Minibinder design against an RNase H type-1 domain-containing protein

The target is an RNase H type-1 domain-containing protein from Fagaceae, possibly just one domain of it.

Target sequence: MQNWKPPTGQLYKLNFDAATFENGSGIGAVIRNAAEEVMVALSARGAVVVDSEEAEALACRKALEFAIDAGFSELIVEGDNAMVIKAVSSSSPNWSRLGVIYDDIGCLAAGLRYVVFNCIRRSANSVAHSLAHYATVLDEKIVWLEDSPPPARDALYFDSFVING

Starting minibinder: MSTVEFTLTYDEAQELAEALLEEQKEKDAPSKIYVVPFDDDDDDDEGVYRLISDMSPEEIEEFVKEFLQ

Every structure and binding outcome here comes from prediction, and nothing has been measured.

Round 1 makes the replacement D28P in a binder loop, where Asp28 forms a salt bridge with target Arg113 and a hydrogen bond with target Tyr114. Predicted affinity is lower, so the starting design remains the parent, the best design so far and the basis for the next round. The variant has no reliable pose. Proline can make neither side-chain interaction and also restricts the backbone, and either effect could be responsible.

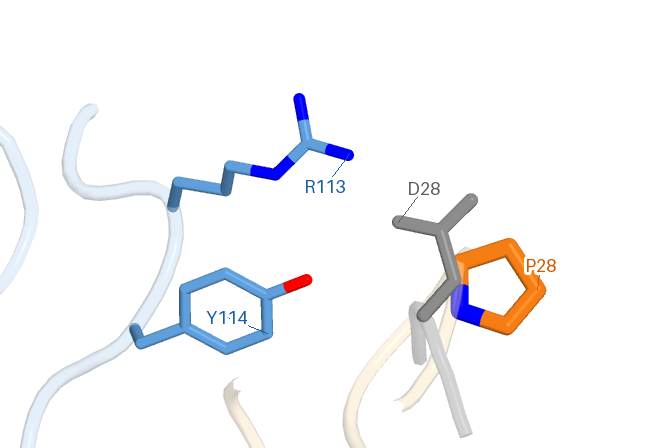
D28P laid over the parent's pose near target Arg113 and Tyr114, with the old side chain gray, the new one orange and target residues blue. Throughout, dashed lines are the polar contacts of just the one model drawn; the text counts only contacts that most of the models share.

Round 2 tries Y34F on the binder's second strand, where Tyr34 rests against target Val88, Ser89 and Phe117. Predicted affinity rises, and this becomes the parent. Phe34 keeps the same neighbors, while binder Lys32 loses contact with target Ala110. The largely nonpolar patch probably suits a ring that has no hydroxyl to bury.

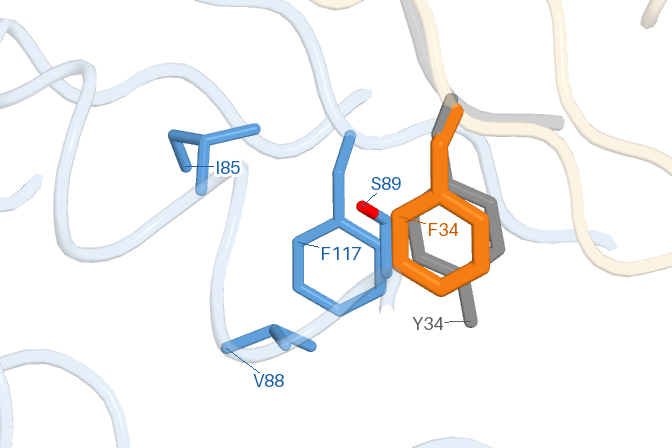
Y34F with target Ile85, Val88, Ser89 and Phe117.

Round 3 combines E18H/Q24V/S31F/F38L. In the first helix, Glu18 lies against target Pro7 and Ile76 and pairs with target Lys13, while Gln24 grazes target Tyr114. Ser31 makes backbone hydrogen bonds to target Arg113 and Val115, and the loop residue Phe38 brushes target Lys86. The set is dropped, with predicted affinity far lower and no trustworthy pose. Losing the Glu18 charge or crowding the paired strands with phenylalanine could explain this, but the effects cannot be separated.

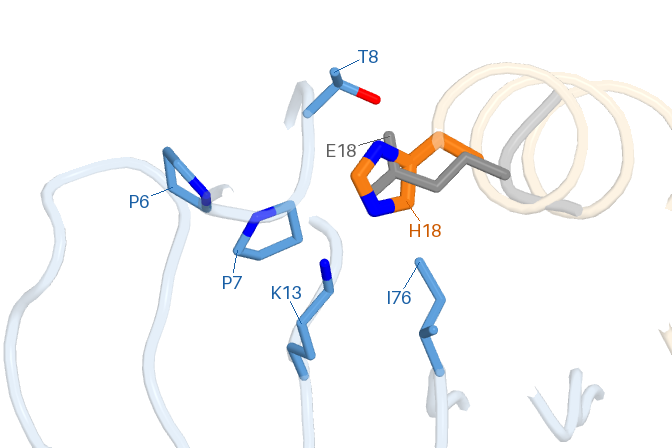
E18H with target Pro6, Pro7, Thr8, Lys13 and Ile76.

Round 4 tests Y10L/V36T/D40E/D42E. The helix residue Tyr10 contacts target Gln2, Ile120 and Arg121, hydrogen bonding to the backbone of the last. Val36, on the second strand, sits against target Ile85 and Lys86. In the following loop, Asp40 has no lasting contact and Asp42 just reaches target Arg121. Predicted affinity falls sharply, and the parent stays. The complex cannot be modelled with confidence. Removing the aromatic ring and making position 36 polar seem likelier causes than lengthening two acids.

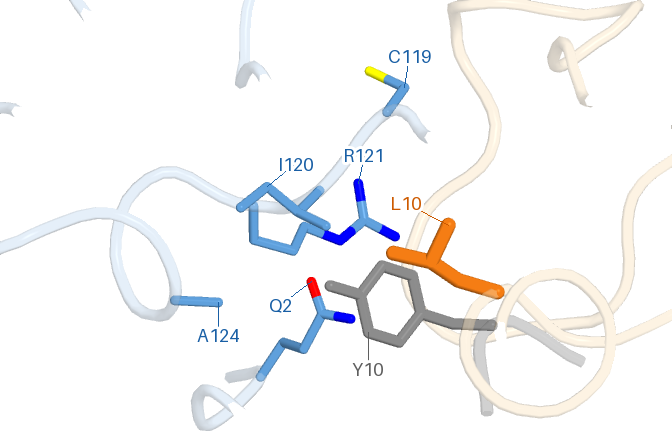
Y10L with target Gln2, Cys119, Ile120, Arg121 and Ala124.

Round 5 introduces E22F/V35H/V36Y/D42Q. Glu22, in the first helix, touches target Leu11, and Val35 pairs its backbone with target Phe117. Val36 and Asp42 sit as before. The result is much lower predicted affinity, and none of these is kept. No dependable pose emerges. Valine favors strand geometry, so exchanging two neighboring valines for rings may disrupt the pairing with the target.

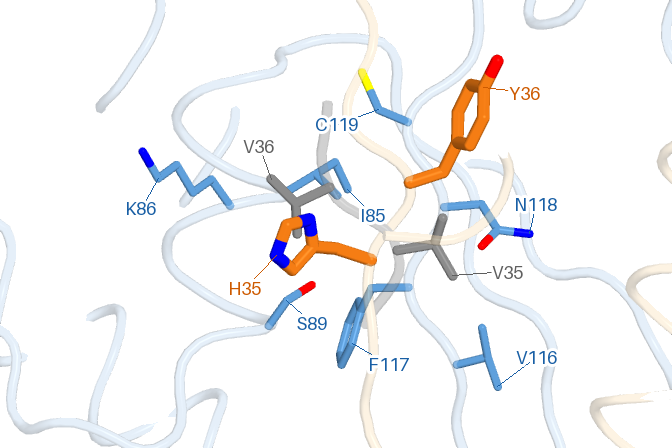
V36Y and V35H with target Ile85, Lys86, Ser89 and Val116 through Cys119.

Round 6 makes D11E/E22L in the first helix, where Asp11 skims target Gln2 and Glu22 lies on target Leu11. Predicted affinity is higher, and both carry forward. Glu11 hydrogen bonds to target Gln2, and Leu22 keeps the leucine contact. Binder Gln14 also gains a hydrogen bond to the backbone of target Cys119, and binder Pro37 meets target Ala82. Leucine is a more natural partner than a charged residue for target Leu11, though either replacement could contribute.

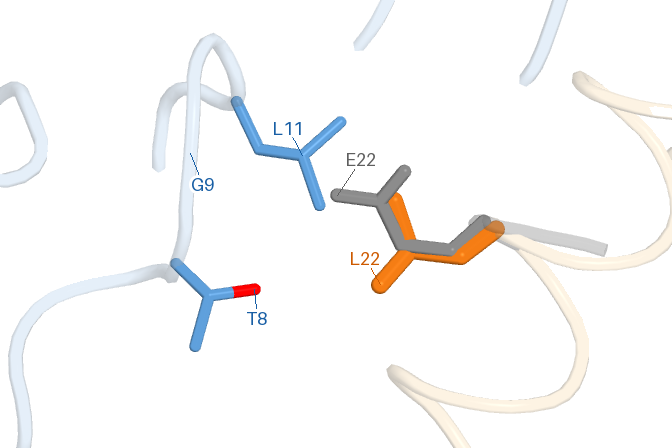
E22L with target Thr8, Gly9 and Leu11.

Round 7 tries K25Y/S31Y/K32W. The helix residue Lys25 lies along target Tyr114 and forms a salt bridge with target Glu74. On the second strand, Ser31 pairs with the backbone of target Val115, and Lys32 contacts target Ala109 and Val115. Predicted affinity drops a long way, leaving the parent unchanged. The pose is uncertain, but three large rings may be too much bulk near the start of the strand pairing.

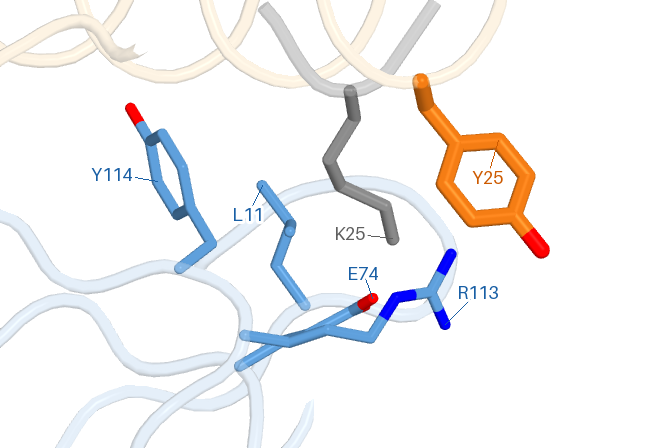
K25Y with target Leu11, Glu74, Arg113 and Tyr114.

Round 8 tests R50Q on the third strand, where Arg50 puts a positive charge close to target Lys86. The variant has higher predicted affinity and takes over as parent. Gln50 hydrogen bonds to that lysine. Binder Leu21 gains contact with target Ile76, and binder Gln24 and Pro30 with target Tyr114, while binder Gln14 and Ser31 lose hydrogen bonds to the target backbone. Relief of charge repulsion plausibly helps in this parent.

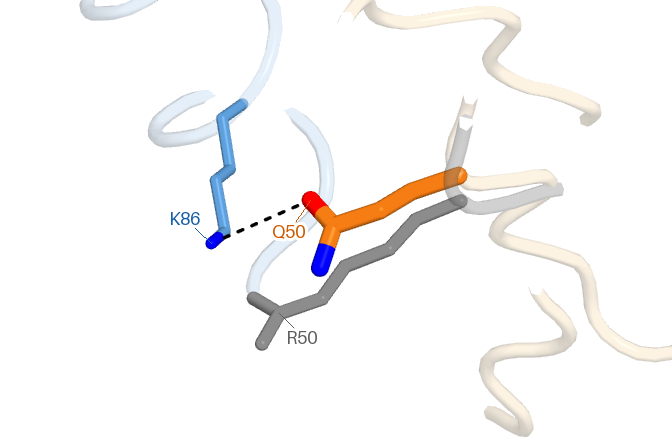
R50Q with target Lys86.

Round 9 makes I52Q on the same strand, where Ile52 rests on target Ser89. Predicted affinity is far lower, and the replacement is set aside. Gln52 keeps the contact and adds a hydrogen bond, and binder Glu11 and Ser31 gain bonds too. However, binder Val36 and Pro37 leave target Ala82, and binder Pro30 leaves target Tyr114. The binder may be seated differently, but the contacts do not explain so large a loss.

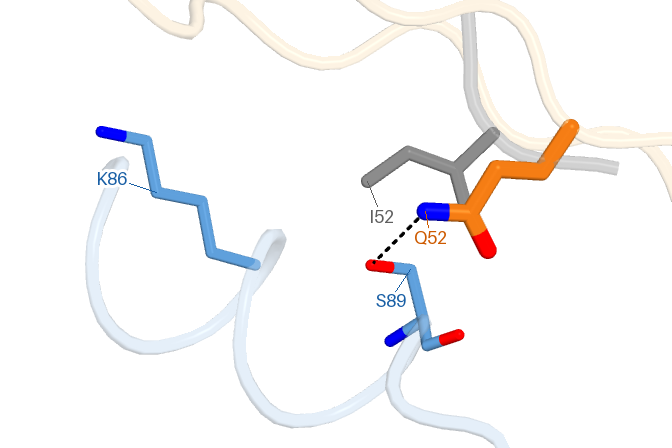
I52Q with target Lys86 and Ser89.

Round 10 combines K25I/K32V/V48I. Lys25 contacts target Glu74 and Tyr114, Lys32 lies against target Ala109 and Val115, and Val48, on the third strand, has no regular partner. All three enter the parent, as predicted affinity goes up. Ile25 gives up the salt bridge but stays on target Tyr114, Val32 keeps the lysine's neighbors, and Ile48 remains off the interface. Binder Ser31 gains backbone bonds to target Arg113 and Val115, and binder Pro37 one to target Lys86, while binder Leu21 and Gln24 lose some packing. Compact nonpolar side chains may suit these surfaces and steady the strand pairing, though no single replacement can be credited.

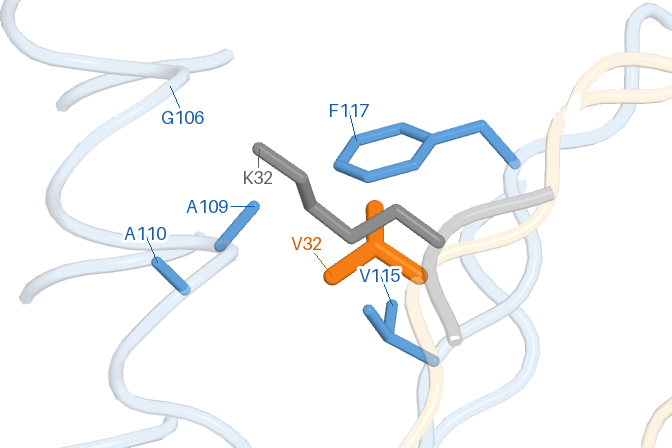
K32V with target Gly106, Ala109, Ala110, Val115 and Phe117.

Round 11 tries A29F at a loop position that only grazes target Tyr114. Predicted affinity is about the same, and the parent stands. Phe29 is just as marginal, so the ring apparently finds no surface to cover.

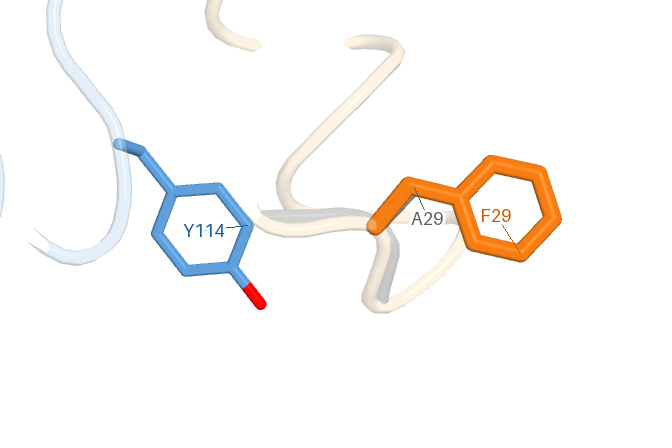
A29F with target Tyr114.

Round 12 tests Q14L in the first helix, where Gln14 hydrogen bonds to target Asn118 and the backbone of target Cys119. With little change in predicted affinity, it is not adopted. Leu14 makes only glancing contact with target Lys5, Glu78, Asn118, Cys119 and Ile120. The glutamine's hydrogen bonds seem to be dispensable.

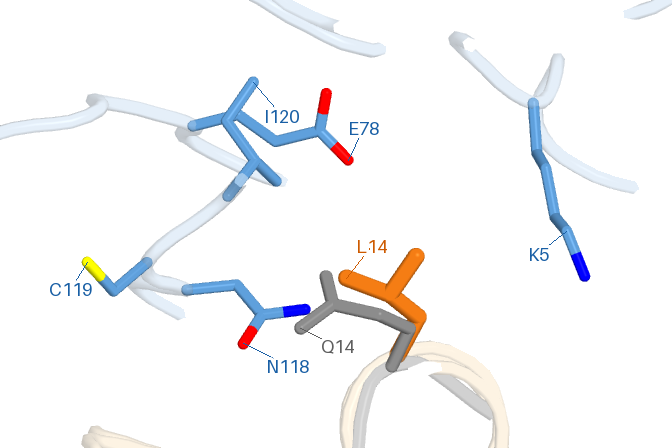
Q14L with target Lys5, Glu78, Asn118, Cys119 and Ile120.

Round 13 introduces Y10W/F38E/Y49W/I52Q. Tyr10 still contacts target Gln2, Ile120 and Arg121, and Phe38 has a backbone hydrogen bond to target Lys86. On the third strand, Tyr49 has no steady partner and Ile52 now only brushes target Ser89. Predicted affinity is higher, making this the new parent.

Trp10 keeps the tyrosine's neighbors, adds target Cys119, and bonds through its backbone to target Gln2. Glu38 retains its backbone bond, Trp49 skims target Asn118 and Cys119, and Gln52 contacts target Ser89 and bonds to its backbone. Binder Gln14 gains contacts with target Gln2, Asn3 and Lys5. The larger ring at position 10 may cover its site better, but its share of the gain is unknown. I52Q alone lowers predicted affinity greatly in round 9, so its effect seems to depend on the surrounding sequence.

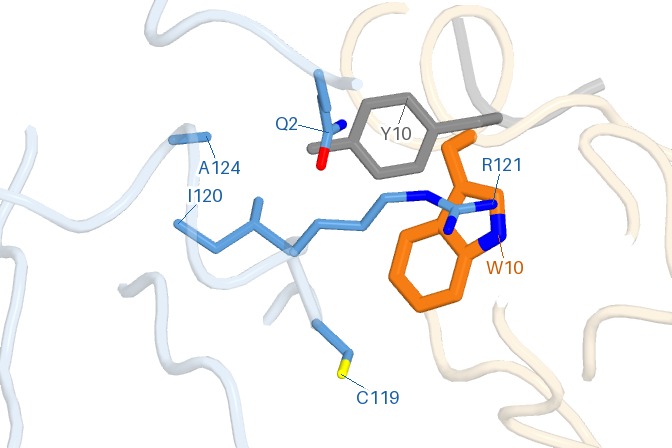
Y10W with target Gln2, Cys119, Ile120, Arg121 and Ala124.

Round 14 makes A29V, with Ala29 still at the fringe of target Tyr114. Predicted affinity holds level, and alanine stays. Like phenylalanine, valine hardly reaches the tyrosine, suggesting that this position contributes little.

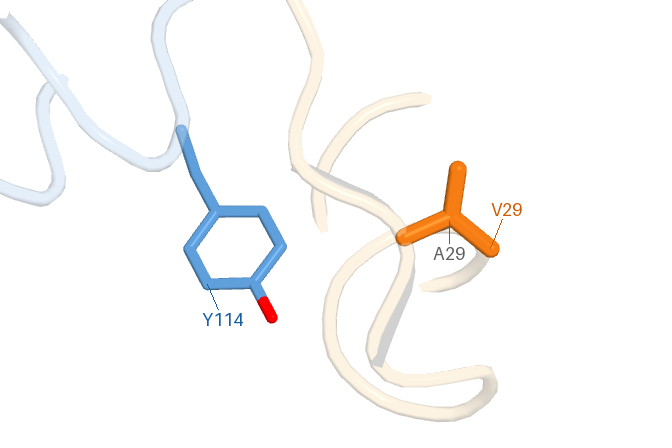
A29V with target Tyr114.

Round 15 pairs E15D/Q50R. Glu15, in the first helix, forms a salt bridge with target Lys5, and Gln50 no longer has a consistent contact. There is no clear shift in predicted affinity, so the parent is retained. Asp15 preserves the salt bridge, and Arg50 lightly touches target Lys86 and Ser89. Either acid appears to serve, and the advantage of glutamine in round 8 may not extend to this parent.

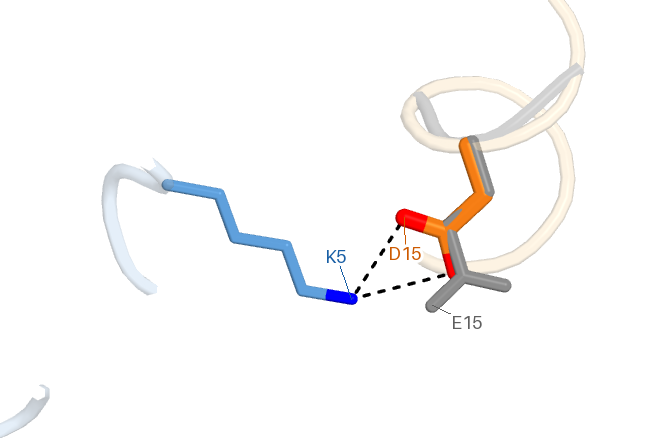
E15D with target Lys5.

Round 16 tries Q24R, at a helix position in faint contact with target Tyr114. Predicted affinity is essentially unchanged, and the replacement is not kept. Arg24 is equally peripheral, which probably leaves its charge with little to do.

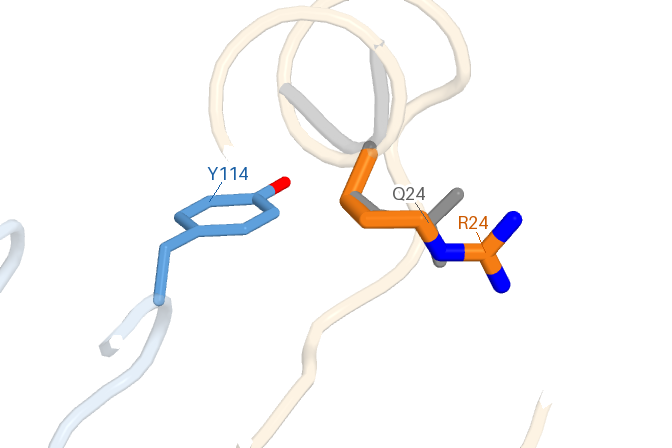
Q24R with target Tyr114.

Round 17 combines E11D/Q24R/V32Q/D42E. Glu11 lightly touches target Gln2 and Lys5, Gln24 target Tyr114, and Asp42 target Arg121, while Val32 sits against target Ala109 and Val115. The parent stays, since predicted affinity is similar. Asp11 remains marginal, Arg24 settles on target Tyr114, Gln32 keeps only target Val115, and the Glu42 backbone bonds to target Arg121. These positions may be tolerant, or small gains and losses may cancel.

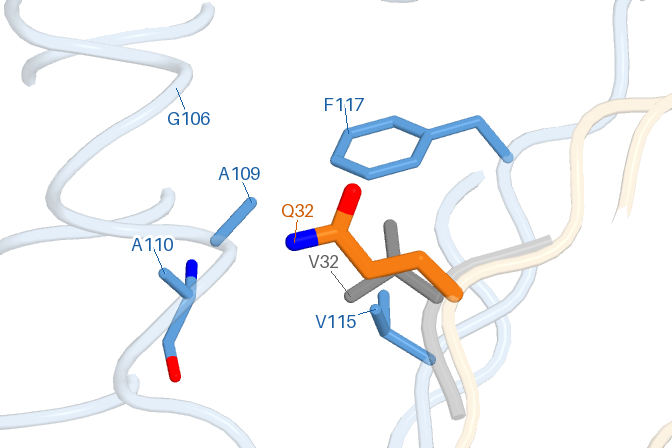
V32Q with target Gly106, Ala109, Ala110, Val115 and Phe117.

Round 18 tests Q14I. Gln14 now hydrogen bonds to target Gln2 and the backbone of target Asn3, and lies against target Lys5. Predicted affinity stays about level, and glutamine remains. Ile14 contacts target Gln2 and Ile120, binder Trp10 loses its hold on target Gln2, and binder Val32 gains target Phe117. Nonpolar packing may be offsetting the lost hydrogen bonds.

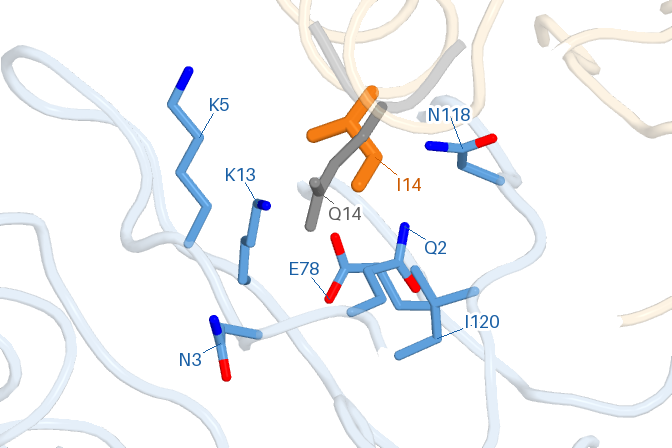
Q14I with target Gln2, Asn3, Lys5, Lys13, Glu78, Asn118 and Ile120.

The best design overall comes from round 13. It carries Y10W/D11E/E22L/K25I/K32V/Y34F/F38E/V48I/Y49W/R50Q/I52Q, with a confidently modelled interface and far higher predicted affinity than the start.

Final minibinder: MSTVEFTLTWEEAQELAEALLLEQIEKDAPSVIFVVPEDDDDDDDEGIWQLQSDMSPEEIEEFVKEFLQ

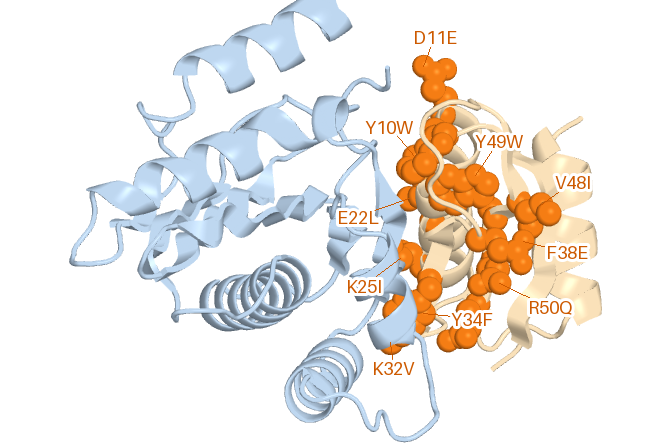
The whole final complex, with the target pale blue, the binder pale orange and side chains that differ from the start as orange spheres.

The predictions favor a binder whose strand, from Ser31 to Val35, pairs backbone to backbone with target Arg113, Val115, Phe117 and Cys119. Along it, they favor small or branched side chains, with phenylalanine at position 34 against target Val88, Ser89 and Phe117, and valine at 36 against target Ile85 and Lys86. The adjoining helix does best with a large aromatic at position 10, near target Ile120 and Arg121, and aliphatic residues at 21, 22 and 25 over target Leu11, Tyr114 and Val116. The favored designs also keep an acid at 15 for target Lys5, Glu18 beside target Thr8, and Asp28 for target Arg113 and Tyr114.

Binder positions 14, 24 and 29 accept some variation with little predicted effect, while the choice at 50 and 52 seems to depend on context. The predictions argue against proline at 28 and, on the weaker evidence of combined replacements, against losing the ring at 10 or the acid at 18, or putting bulky rings at 31, 32, 35 and 36.